Researcher: The surface this minibinder covers is a mostly helical face of PhoU, the phosphate-specific transport system accessory protein from Oscillospiraceae, where hydrophobic patches lie among charged side chains.

Target: MSVRSGFEKDMEQLHLRIIRLGGLVEEAINKSIASFEKYDHDLAQTVINDDKQIDDLEREVEAQCMRLLLRQQPVAKDLRAISAALKIVSDMERMGDHATEIAEISQRLRKPPSLPLLDHIPLMAHLAESMVKDSVNAYVHNDMALSHSVIERDDEVDQLFRKIQEEIIALLVQNKDDADETIDLLMIAKYIERIADHAESVADWVIFFLTGSLKNKPII

Starting binder, 92 residues: HRHHGPLRRMQRLFYLLLAYLIYGQTGNPNARRAIEHIQAGRDDEAQDAVDDFIVEVLSDPEFVLPTQNDGNEEIRRALQALIDEVDRQLNQ

Modeller: All structures and outcomes here are computed, not measured, with each mutation's effect deduced from how a predicted interface is rated. Every step mutates the incumbent, the best binder so far.

Researcher: We begin with M10L+P61Q. M10, in helix 1, rests against target E62 and M66, while loop residue P61 grazes target A76 and R80. What happens?

Modeller: Predicted affinity decreases, so the starting design stays. L10 keeps target E62 but trades M66 for A63, and Q61 remains peripheral. Leucine may lack methionine's reach, though removing proline could also matter.

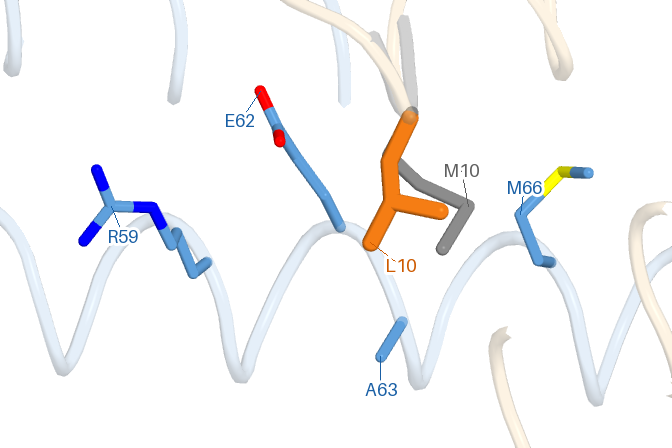
M10L beside target R59, E62, A63 and M66, with the old side chain gray, the new one orange and target residues blue. The close-ups each come from a single predicted structure, whose polar contacts are dashed; only those that persist from model to model count as bonds in the text.

Researcher: What about V55L+D60S? V55, in helix 3, contacts target F208, and loop residue D60 brushes target A76.

Modeller: The pair lowers predicted affinity. L55 adds target L214, but binder P6, R8 and Q11 lose polar bonds to target R94, E93 and S90, respectively. Those distant losses may outweigh the extra packing.

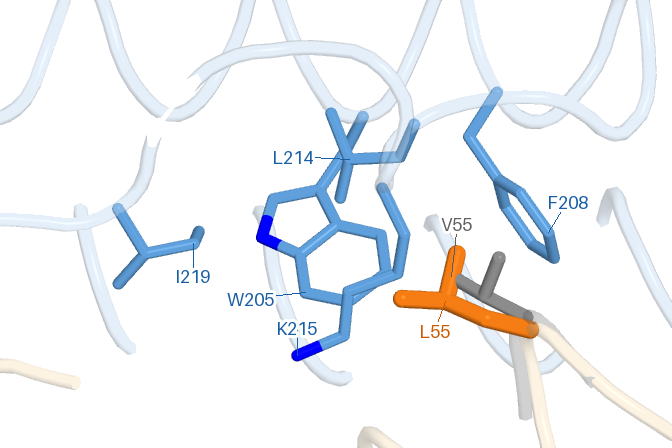
V55L with target W205, F208 and L214.

Researcher: M10Y+L90Y introduces two tyrosines. M10 touches target E62 and M66, and L90, in helix 4, meets target A63 and R67.

Modeller: Predicted affinity decreases sharply. Y90 keeps the same partners, while Y10 lies against target R59 and E62. Both replacements of M10 lose target M66, suggesting that this hydrophobic contact is useful, but neither is isolated.

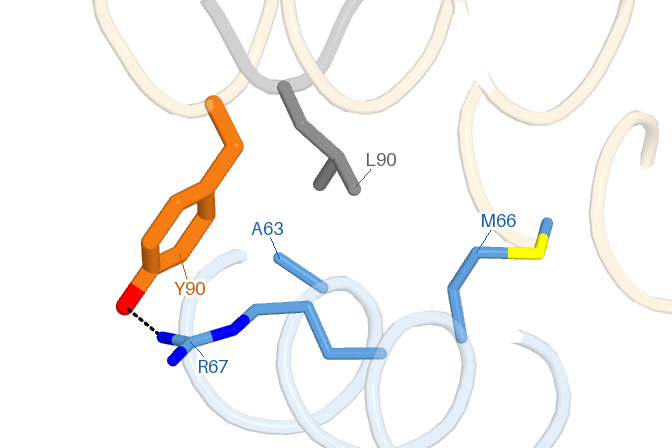
L90Y near target A63, M66 and R67.

Researcher: And Y15H+L90F? Y15, in helix 1, lies against target L86 and K87, and L90 against target A63 and R67.

Modeller: There is a large decrease in predicted affinity. H15 hydrogen-bonds to target K87 but gives up L86, while F90 retains leucine's contacts. Lost hydrophobic cover at binder position 15, an awkward ring at 90, or both could be responsible.

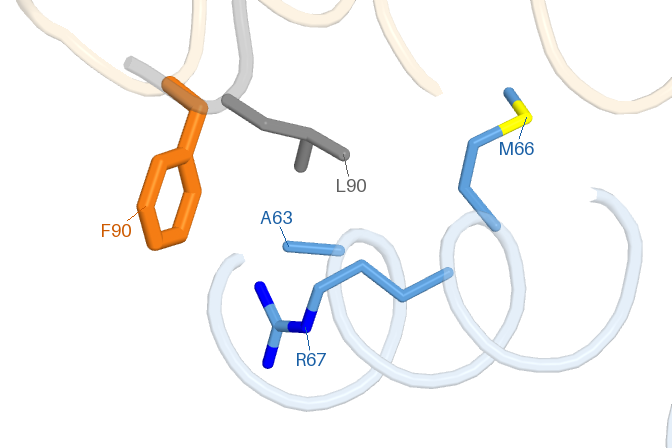
L90F alongside target A63, M66 and R67.

Researcher: Next is H1E+L58Y. H1 skims target D197. L58, in helix 3, sits against target L79 and R80, with a backbone hydrogen bond to the latter.

Modeller: Predicted affinity falls. Y58 preserves those contacts, and E1 has no stable partner. Elsewhere, hydrogen bonds to target S90 and R94 disappear, perhaps because the bulkier ring alters how the binder sits.

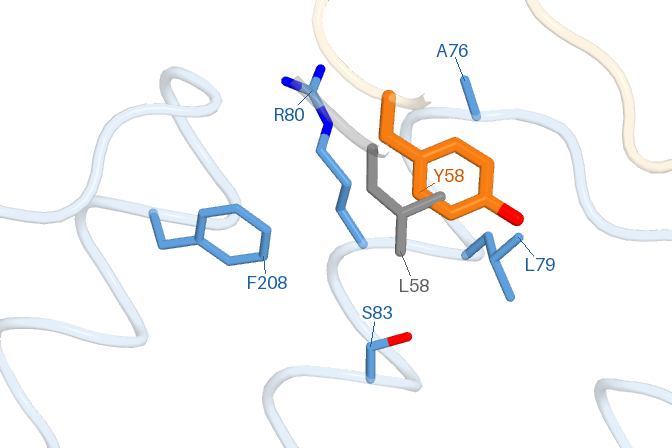
L58Y among target L79, R80, S83 and F208.

Researcher: How does L17N+D51S fare? L17, in helix 1, covers target L69 and L70. D51, in helix 3, forms a salt bridge with target K87 and touches W205.

Modeller: Predicted affinity drops steeply, and the binder cannot be placed reliably enough to describe new contacts. Putting an amide against leucines and removing a charge pair could each be costly.

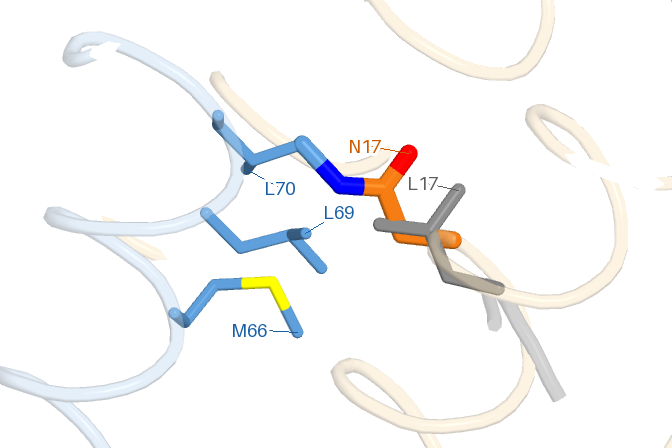
L17N with target M66, L69 and L70.

Researcher: Consider H1R+Y15E. H1 is the terminal residue near target D197, and Y15 contacts target L86 and K87.

Modeller: This step greatly decreases predicted affinity. R1 finds no lasting contact. E15 makes a salt bridge with target K87, but the binder shifts and its R8 loses bridges to target E58 and E93. Like histidine, glutamate gives up target L86, so a polar bond may be a poor exchange for that packing.

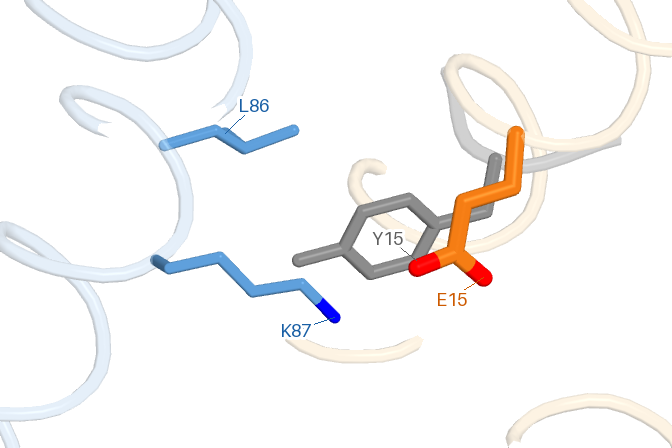
Y15E beside target L86 and K87.

Researcher: What of R8T+L17I? Loop residue R8 forms salt bridges with target E58 and E93, close to the positive R94. Binder L17 covers target L69 and L70.

Modeller: Predicted affinity increases, making this the incumbent. T8 hydrogen-bonds to target E62, as does binder Q11, which leaves target S90. I17 keeps both leucines and adds target M66. Relief of charge repulsion, new hydrogen bonds and broader packing could all contribute.

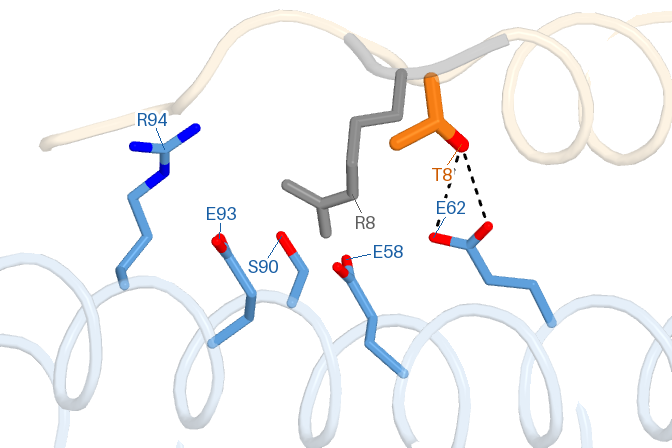
R8T amid target E58, E62, S90, E93 and R94.

Researcher: R42D+D60N changes two loop residues. R42 has no consistent target contact, and D60 only brushes target A76.

Modeller: Predicted affinity is essentially unchanged, and the incumbent stays. D42 remains unengaged and N60 marginal, which probably explains why their charges matter little.

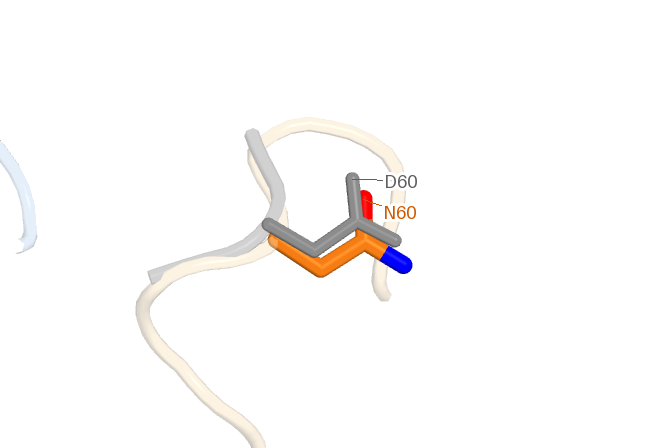
D60N, with no target residue near enough to draw.

Researcher: Then M10L+L58Q? M10 meets target E62 and M66, while L58 engages target L79 and R80.

Modeller: A steep decrease in predicted affinity follows, with no dependable binding arrangement. M10L appeared in a milder loss on the starting design, so polar glutamine beside target L79 is a plausible, unproven, additional cost.

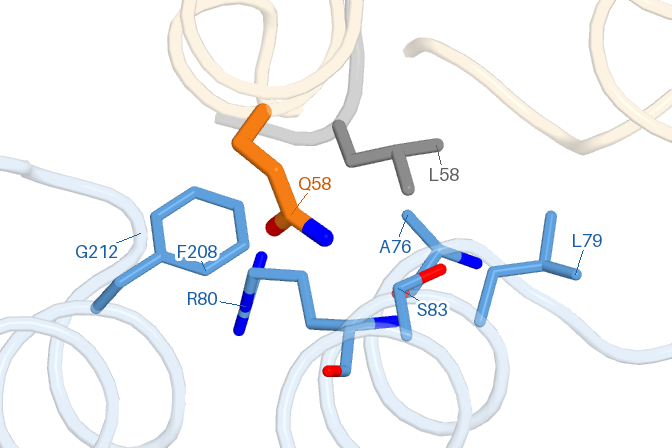
L58Q laid onto the earlier design's pose, near target L79, R80, S83 and F208.

Researcher: H4Y+T67K alters two loops. In the incumbent, H4 has no steady partner and T67 grazes target Q73.

Modeller: The pair increases predicted affinity and is carried forward. Y4 lightly touches target K87, K67 still only grazes target Q73, and binder H3 gains packing against target R194. The effect may be indirect, since the mutated residues' own contacts explain little.

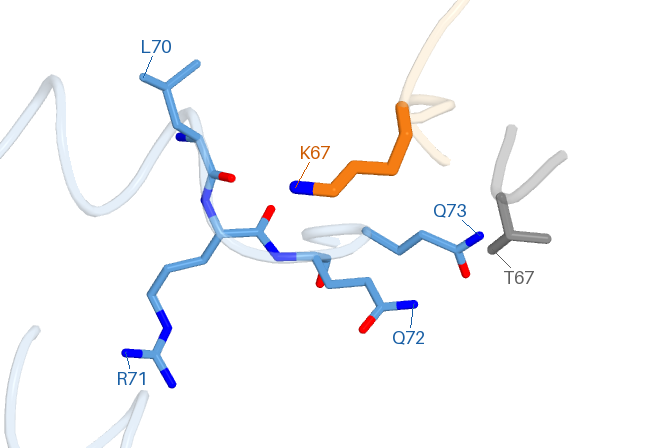
T67K near target L70, R71, Q72 and Q73, with the old binder laid onto the new pose.

Researcher: And P66D+D87E? Neither P66, in a loop, nor D87, in helix 4, holds a target contact.

Modeller: Predicted affinity stays level, so neither is kept. D66 brushes target Q73, and E87 remains free. Binder K67 gains hydrogen bonds to the backbone of target L69 and Q72, which may merely replace bonds to water.

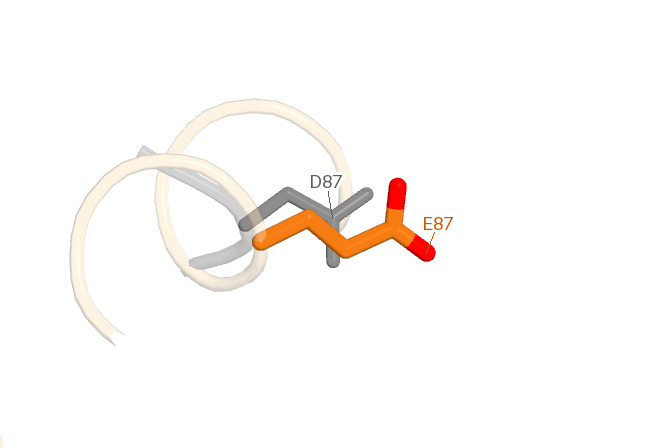
D87E, with no target residue within drawing range.

Researcher: Take H3Y+I54M. Loop residue H3 hydrogen-bonds to target R194 and D197, and I54, in helix 3, contacts target S83 and F208.

Modeller: The incumbent holds, as predicted affinity hardly moves. Y3 rests on target H198 instead, while M54 keeps its partners and adds target W205. Extra packing might offset the lost hydrogen bonds.

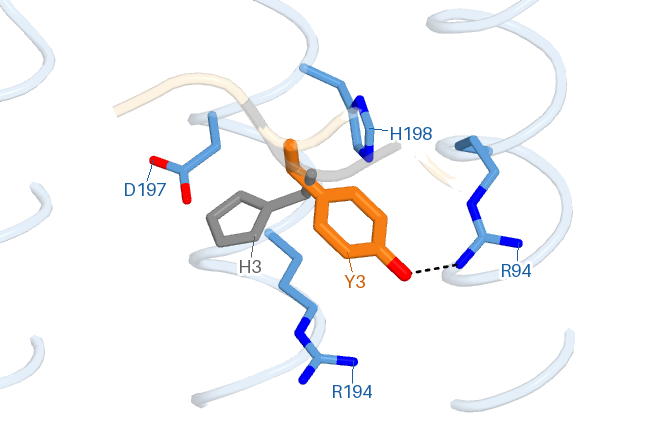
H3Y with target R94, R194, D197 and H198.

Researcher: What follows from L13K+L90A? L13, in helix 1, skims target M66, and L90 now leans on target A63.

Modeller: Predicted affinity decreases greatly. K13 still skims target M66, but A90 loses steady contact. Alanine may be too short, and lysine may disturb a hydrophobic edge or the binder's own fold.

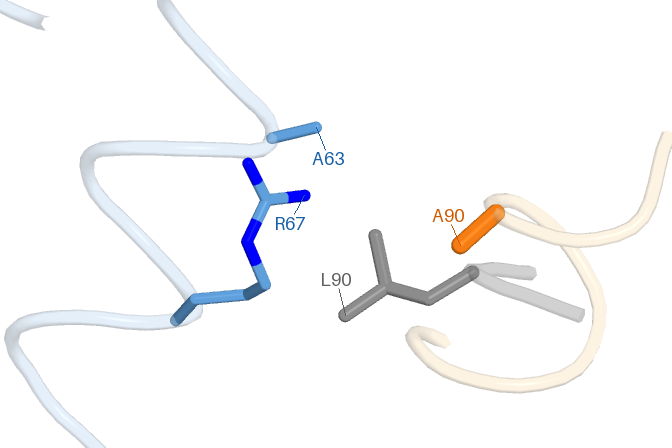
L90A beside target A63 and R67.

Researcher: In F63L+I83L, loop residue F63 shares a backbone-to-backbone hydrogen bond with target A76, and I83, in helix 4, touches target L70.

Modeller: Predicted affinity is about the same, leaving the incumbent in place. L83 keeps target L70, while L63 loses the bond and only grazes target V75 and A76. That bond appears dispensable in this combination.

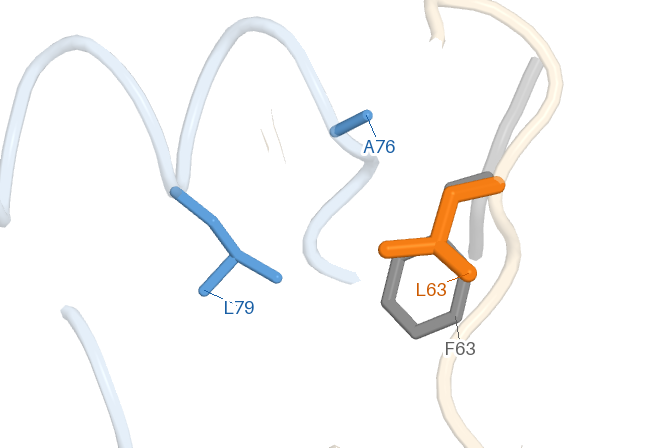
F63L near target A76 and L79.

Researcher: How about L18A+F63M? L18, in helix 1, lightly contacts target L69 and S83, and F63 has that bond to target A76.

Modeller: The decrease in predicted affinity is large. M63 preserves the bond, A18 brushes target L69 and L79, and binder H3 loses its hold on target D197. Since leucine was tolerated at binder position 63, L18A may be removing internal support, though methionine cannot be cleared.

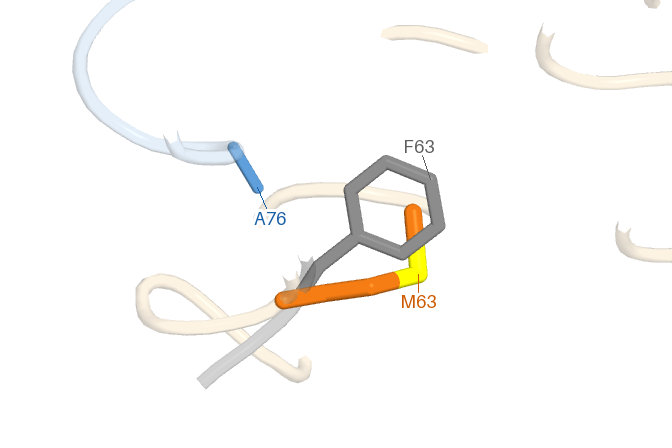
F63M beside target A76, with the old binder laid onto the new pose.

Researcher: And H3A+Q11N? H3 hydrogen-bonds to target R194 and D197, and Q11, in helix 1, to target E62.

Modeller: Predicted affinity decreases. A3 just reaches target H198, and N11 touches target E62 and L86 without the hydrogen bond. Both shorter side chains give up polar bonds, a likely cause.

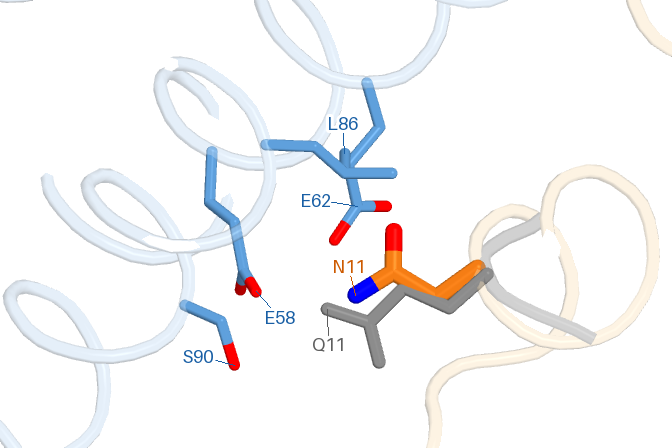
Q11N among target E58, E62, L86 and S90.

Researcher: Which design is best overall?

Modeller: The one carrying H4Y+R8T+L17I+T67K. Its interface is confidently modelled, and its predicted affinity is far above the starting design's.

Final binder: HRHYGPLTRMQRLFYLILAYLIYGQTGNPNARRAIEHIQAGRDDEAQDAVDDFIVEVLSDPEFVLPKQNDGNEEIRRALQALIDEVDRQLNQ

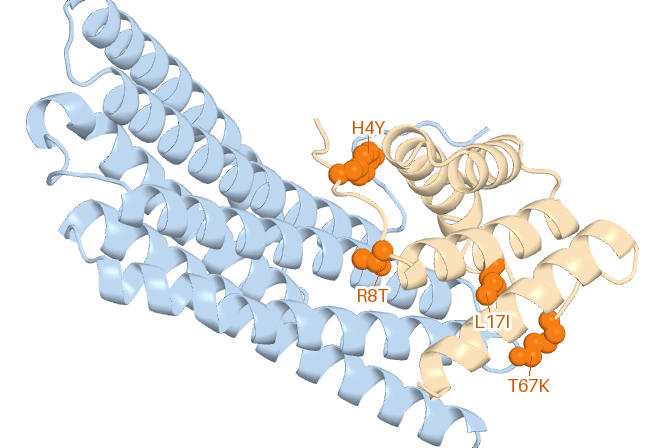
The final complex, with the target pale blue, the binder pale orange and side chains that differ from the start as orange spheres.

Researcher: So what does this target want from a binder?

Modeller: The predictions favor a broad hydrophobic center. In binder helix 1, flexible M10, aromatic F14 and Y15, and branched I17 cover the patch around target M66, L69, L70 and L86. In helix 3, aliphatic I54, V55 and L58 cover target L79 and F208. In helix 4, I83 and V86 meet target L70, and a medium-sized L90 suits target A63.

Around that center, they favor matched polar partners: binder T8 and Q11 for target E62, binder H3 for target R194 and D197, and acidic binder D51 for target K87.

Because mutations come in pairs, single-position lessons remain inferences. Still, the predictions argue against polar replacements at binder positions 15, 17 and 58, rings or alanine at 90, replacing M10, shrinking L18, or adding charge at 13. They give little reason to sacrifice central packing for one more salt bridge or hydrogen bond.